# Designing a minibinder against a DUF3253 domain-containing protein

The target is a DUF3253 domain-containing protein from Alphaproteobacteria.

Target sequence: MEEKNEKSLDPIAEIILQTLERKVSVAPAEIARSLGEARRKAAEKPDAWRRFMNPVKQQMLFLAREGKIEIVRKGEVVDPEDFRGVVRMRLKVAD

Starting binder sequence: DYFDLLDYSYLEMVVFLNGGSEMVVEMERNKDSVDLTFFFKEGGKLKVSKQKAPKDLTLKELLKEIEKVLKKIGKKPVSIEILMLERVNQ

Backbone model:
């Protein structure tokens, strides 16, 4: 977090936002699997991508706290500080 | 034909559209009605269209409602992918 406070985003946060420019919504696991695929080595286990789940969730929470995305569960926006279960990310709905 | 929408309290699907865009459709079954929510992009912005439907909404009727929304936004469906299902007895 040293260099990226107000002026730059974490690369994972940028990937989340770029994905949401193309898609309506995306699950954290989709981002994690994409990262795992980009870095896949021949000897790695099929589930090695799971190591990216926590970093992706961290950036999801950061973006939601900043008001740049919404975290939703079954269509309902959840509190970034208090939620459980399977969620997706989306941009804020425009009016 | 074997799929019965009445078995589900929640459905989320992606309708892939001509031109490479998509629309997300959410169905939530309430006590007396079904809430349908349609998410799509217009001009880079996420837009929402909301409708109520009878509690006995069938799959054929859902597909017709999807077609109506797509016609209004000038799009045609290519394929559908189910994102999430929740059965009423879950």
């Amino acid at each position: 977090m040293e260099e990226k406070n107000e002026k730059s985003l974490d690369p994972i946060a940028e990937i989340i936002l770029q994905t949401l420019e193309r898609k309506v919504s995306v699950a954290p696991a989709e981002i994690a699997r994409s990262l795992g695929e980009a870095r896949r080595k021949a000897a790695e286990k099929p589930d090695a991508w799971r190591r990216f789940m926590n970093p992706v969730k961290q950036q999801m929470l950061f973006l939601a706290r900043e008001g740049k995305i919404e975290i939703v569960r079954k269509g309902e926006v959840v509190d970034p500080e208090d939620f459980r279960g399977v969620v997706r990310m989306r941009l804020k709905v425009a009016d | 034909d074997y799929f019965d929408l009445l078995d589900y309290s929640y459905l989320e699907m992606v309708v892939f559209l001509n031109g490479g865009s998509e629309m997300v459709v959410e169905m939530e079954r309430n006590k007396d009605s079904v809430d349908l929510t349609f998410f799509f992009k217009e001009g880079g912005k996420l837009k929402v269209s909301k409708q109520k439907a009878p509690k006995d909404l069938t799959l054929k009727e859902l597909l017709k409602e999807i077609e109506k929304v797509l016609k209004k936004i000038g799009k045609k469906p290519v394929s559908i992918e189910i994102l999430m299902l929740e059965r009423v007895n879950q």

However plausible they seem, all structures and binding effects described here are computed predictions, not measurements.

## Round 1: E86Y

With the mutation E86Y, the binder is predicted to bind more weakly than the starting design. Its E86, on strand 5, lies against target K74 and forms a salt bridge with it. Tyrosine has no negative charge to offer that lysine, which may explain the loss, although the variant cannot be placed reliably on the target. The starting design remains the reference, the design to beat.

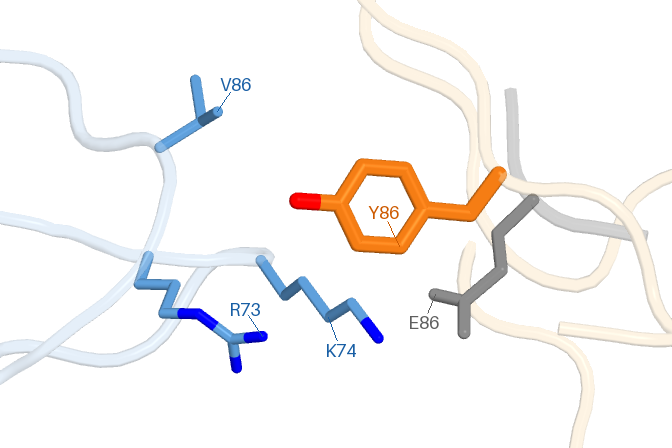
E86Y beside target R73, K74 and V86, with the old side chain in gray, the new one in orange and target residues in blue. Only one of the repeated predictions is pictured each time, with dashes for its possible hydrogen bonds; only those that persist from model to model count as bonds in the text.

## Round 2: F39L

F39L, on binder strand 3, gives a better predicted binder. Phenylalanine rests against target V24 and R90, whereas leucine keeps close contact only with R90. The smaller hydrophobic side chain may fit more comfortably, but the contacts alone do not explain the gain. This variant becomes the reference.

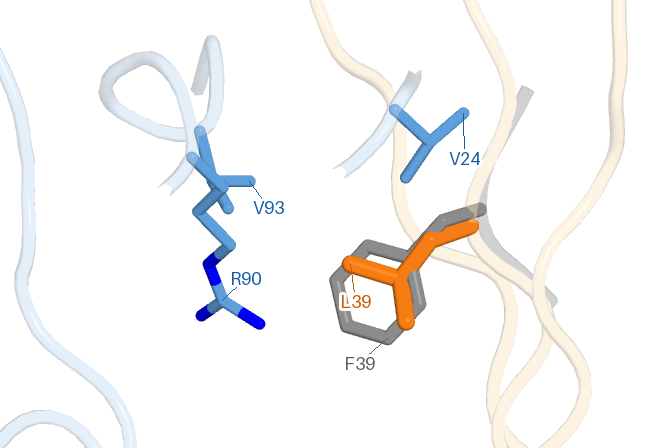
F39L with target V24, R90 and V93.

## Round 3: L39Y

Mutating the same position again, L39Y leaves predicted binding about the same. Tyrosine lies along target R90, as leucine does, and adds a hydrogen bond to it. Since tyrosine matches leucine where phenylalanine falls short, that bond may offset a cost of the bulky ring. The reference keeps L39.

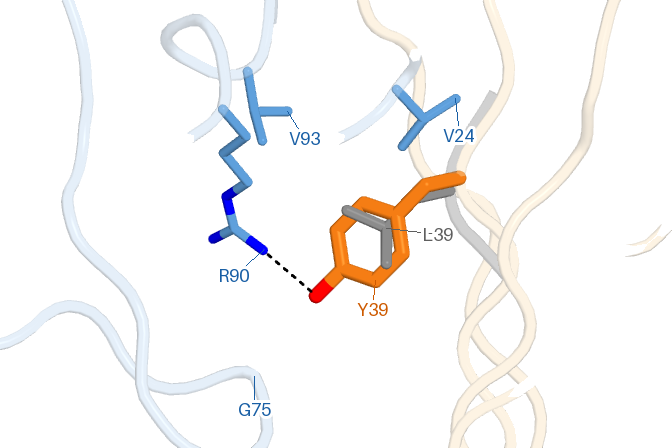
L39Y among target V24, G75, R90 and V93.

## Round 4: K41D

The K41D variant is predicted to bind far more weakly. Binder K41 reaches from strand 3 to hydrogen-bond with the backbone of target L20, E21 and K23, where a helix ends. Exposed carbonyl oxygens at such a site suit a long, positively charged donor. Aspartate is short, negative and unable to donate these bonds, a likely reason that no dependable binding arrangement emerges. K41 stays.

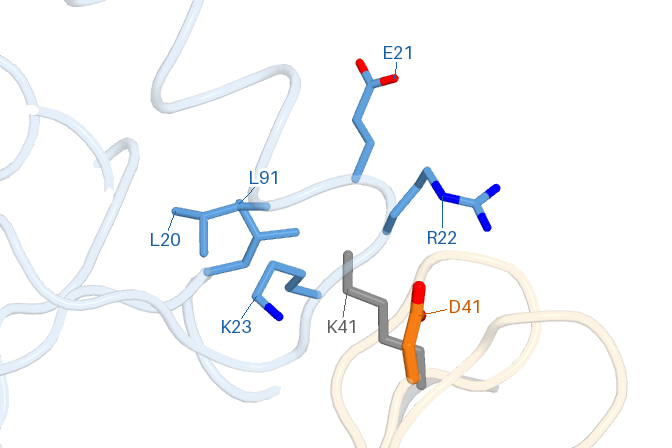
K41D, with the variant laid onto the earlier design's pose, beside target L20, E21, R22, K23 and L91.

## Round 5: F40L

F40L underperforms the reference in silico. Both side chains at this strand 3 position only graze target V24. Elsewhere, binder K41 gains contact with target E21 and binder L46 with target L91, so the contacts do not account for the decline. Phenylalanine may instead help support the binder's own fold, and it is retained.

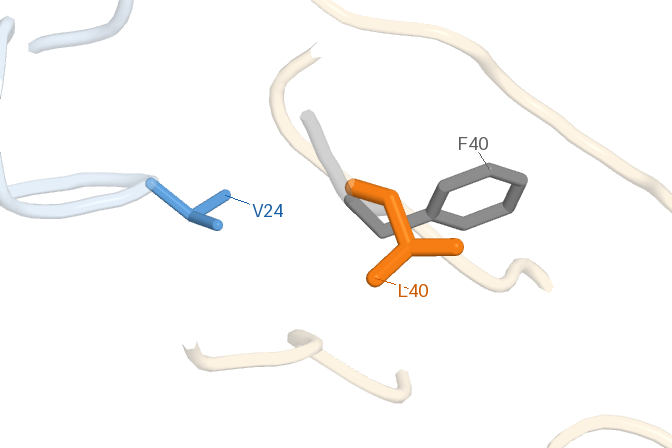
F40L near target V24.

## Round 6: E86K

E86K makes a much poorer predicted binder. The glutamate that pairs with target K74 gives way to a residue of the same charge as K74, and the model finds no convincing placement for the complex. Turning attraction into repulsion would explain why this costs more than the neutral tyrosine of round 1. The mutation is dropped.

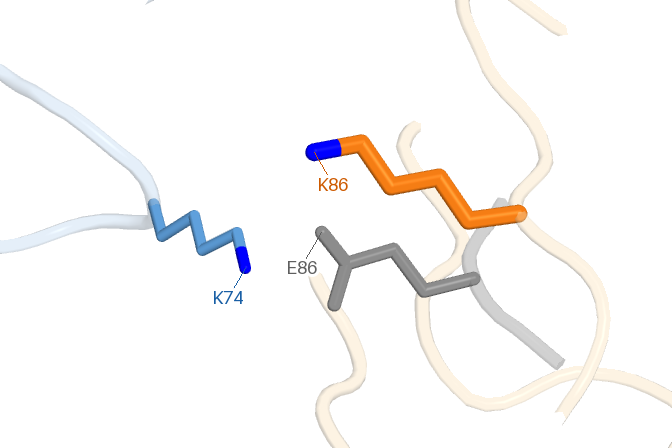
E86K with target K74.

## Round 7: E86F

A binder carrying E86F is predicted to bind more weakly than the reference. Phenylalanine still leans on target K74, whose side chain is largely hydrocarbon, but the salt bridge is gone. Together with the tyrosine and lysine variants, this suggests that the negative charge matters and that covering K74 is not enough. E86 is kept.

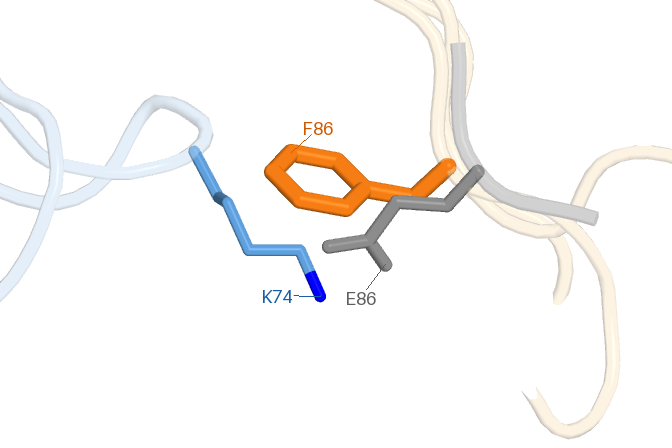
E86F alongside target K74.

## Round 8: L46F

On binder strand 4, L46F underperforms in silico by a wide margin. Leucine nestles among target V24, R90 and V93, while its backbone hydrogen-bonds to that of target A94. With phenylalanine, the binder's position becomes uncertain. The rigid ring is probably too large for this niche and may also pull the two backbones apart. The reference is unchanged.

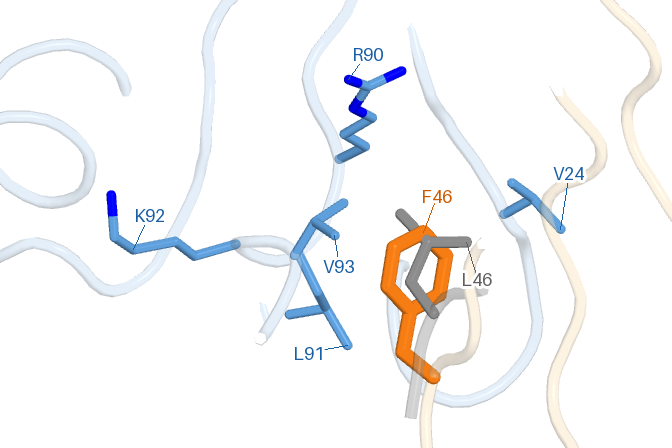
L46F with target V24, R90, L91, K92 and V93.

## Round 9: K47S

Next along strand 4, K47S is predicted to bind much more weakly. Lysine only brushes target A94, and serine has no lasting contact with the target. So small a change in contacts does not explain so large a loss. The lysine might steady the strand or be drawn to the target's nearby terminal D95, but neither role is established. K47 remains.

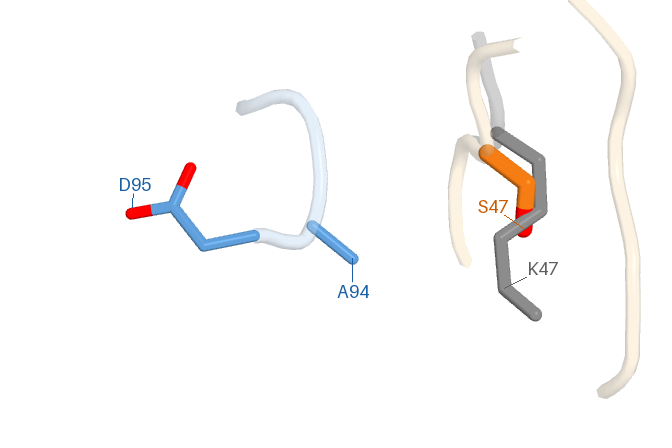
K47S near target A94 and D95.

## Round 10: E28K

E28K, on binder strand 2, outperforms the reference in silico. The glutamate makes no persistent target contact in the reference, and in the starting design it sits close to the similarly charged target E76. Lysine forms a salt bridge with E76 and a hydrogen bond to the backbone of target K74. Binder M84 also settles against K74, while binder E86 loses its packing there. Matching the charge of E76 is the likeliest source of the gain. The new reference carries F39L and E28K.

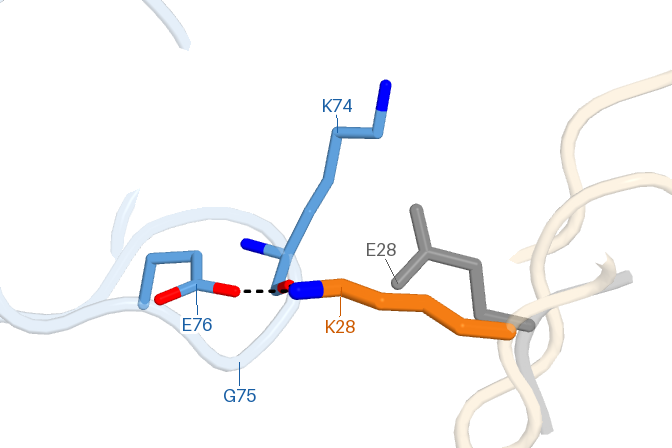
E28K beside target K74, G75 and E76.

## Round 11: E22Q

The conservative mutation E22Q yields a poorer predicted binder. Binder E22, on strand 2, lies against target K23 and V24, forms a salt bridge with K23 and hydrogen-bonds to the V24 backbone. Glutamine preserves that hydrogen bond and the contact with K23, but loses the salt bridge and the packing against V24. Binder L83 also slips away from target R88. Because the two side chains are so alike in shape, charge is the probable cause. E22 is retained.

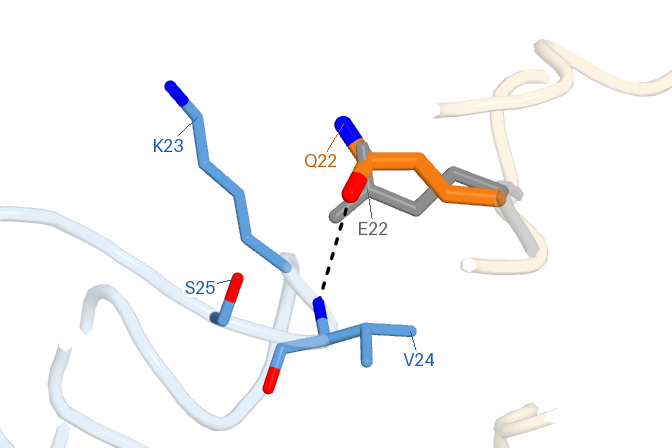
E22Q with target K23, V24 and S25.

## Round 12: V48A

With V48A on strand 4, the binder is predicted to bind more tightly. Valine sits against target V93, which alanine only skims. Meanwhile, binder E26 gains a salt bridge with target R90, binder L46 gains contact with target L91, and binder L39 eases off R90. The smaller side chain may let the binder settle into a position that benefits its neighbours. The reference now carries F39L, E28K and V48A.

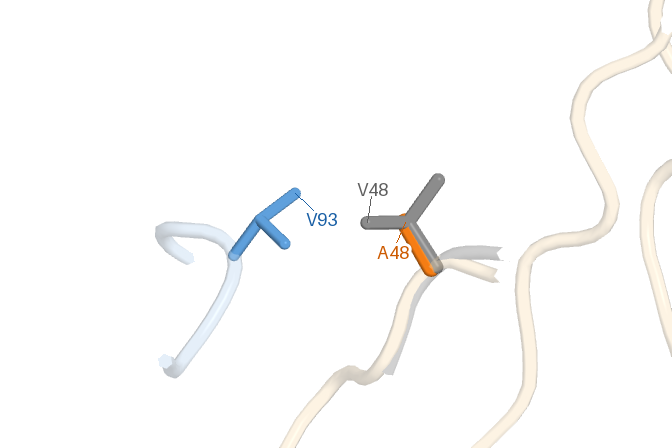
V48A next to target V93.

## Round 13: L46Y

L46Y is a far poorer predicted binder than the reference. Binder L46 is now surrounded by target V24, R90, L91 and V93, and retains its backbone hydrogen bond to target A94. Tyrosine, like phenylalanine before it, leaves the complex without a well-defined arrangement. The shared result points to ring bulk more than to the hydroxyl group. L46 stays.

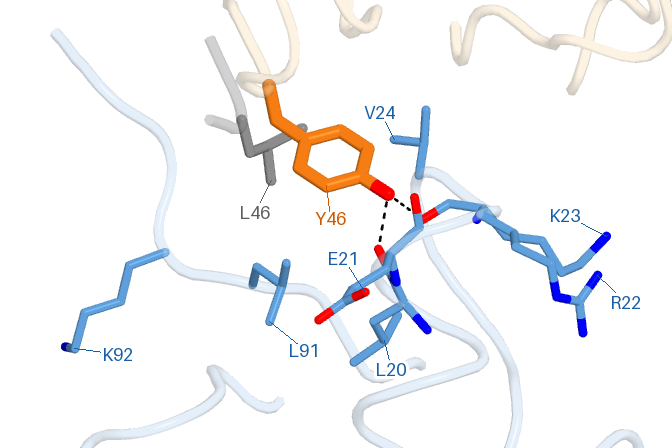
L46Y with target L20, E21, R22, K23, V24, L91 and K92.

## Round 14: Y10V

The strand 1 mutation Y10V underperforms in silico. Tyrosine lies against target K74 and hydrogen-bonds to the backbone of target G75, whereas valine keeps only the K74 contact. Binder E12 picks up a hydrogen bond to the G75 backbone and binder L39 returns to target R90, but these apparently do not compensate. Tyrosine's reach and hydroxyl both seem suited to this loop, and the reference keeps it.

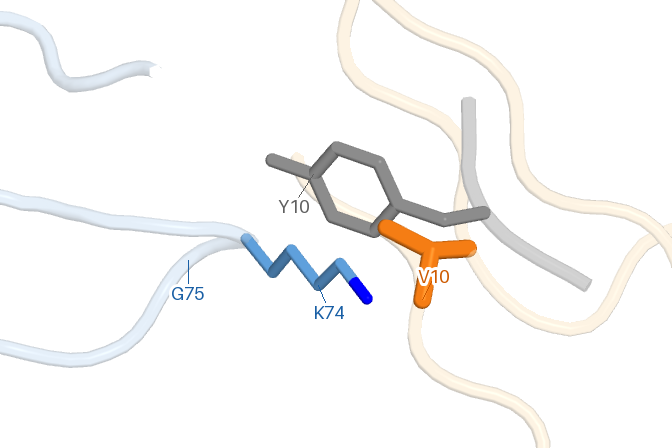
Y10V beside target K74 and G75.

## Round 15: K45E

Despite reversing a charge, K45E performs about as well as the reference in silico. Either side chain rests against target A94 from strand 4, a contact that needs no particular charge. Binder K41 loses its hydrogen bond to the target K23 backbone and binder L83 its contact with target R88, with no clear net cost. K45 is left in place.

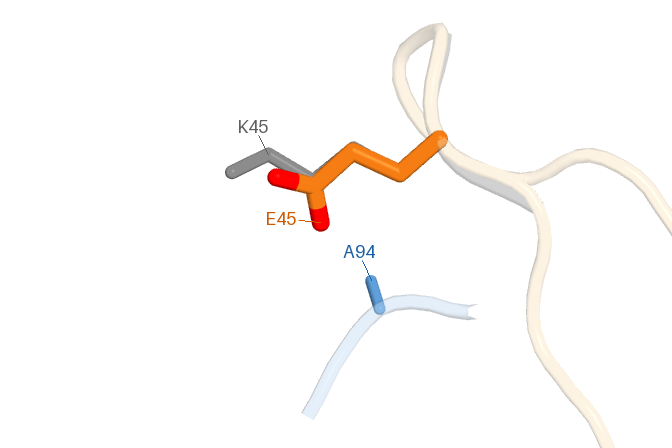
K45E with target A94.

## Round 16: L39M

The L39M variant is predicted to bind more weakly. In the reference, binder L39 makes only glancing contact with target V24, R90 and V93. Methionine presses more closely on R90, but binder E26 loses its salt bridge to that arginine and binder K41 its hydrogen bond to the target K23 backbone. The longer side chain may disturb the way R90 meets E26. The mutation is not adopted.

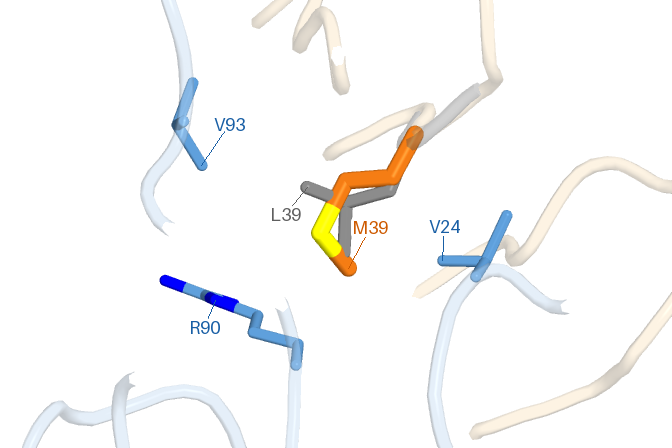
L39M among target V24, R90 and V93.

## The final design

The best design is the round 12 reference, which combines F39L, E28K and V48A. It is predicted to bind far more tightly than the starting design, and its interface is modelled with confidence.

Final binder sequence: DYFDLLDYSYLEMVVFLNGGSEMVVEMKRNKDSVDLTFLFKEGGKLKASKQKAPKDLTLKELLKEIEKVLKKIGKKPVSIEILMLERVNQ

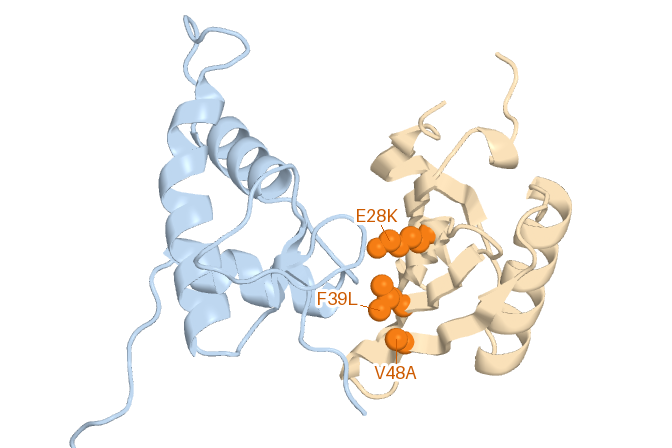
The whole final complex, with the target in pale blue, the binder in pale orange and the side chains that differ from the start as orange spheres.

## What this target wants from a binder

The predictions favor a binder that complements the target's charges. Glutamates at binder positions 22 and 86 pair with target K23 and K74, and the neutral replacements tried at either weaken predicted binding. Lysine is preferred to glutamate at position 28, opposite target E76. Binder E12 and E26 also form salt bridges, with target R88 and R90 respectively, though neither is tested by mutation.

Where the target offers its backbone, the models favor long side chains able to hydrogen-bond: binder K41 at the helix end around target L20, E21 and K23, and binder Y10 at target G75.

Around target V24, R90, L91 and V93, the predictions favor modestly sized hydrophobic residues. Binder position 46 is best served by leucine among the residues tried, and position 48 does better with alanine than with valine. Position 39 accepts leucine or tyrosine, with phenylalanine and methionine less suitable.

The clearest things to avoid, on these predictions, are aromatic rings at binder position 46, aspartate at 41, lysine at 86 and serine at 47. Binder K47 and F40 are worth keeping even though their contacts do not explain their value, while position 45 tolerates either lysine or glutamate.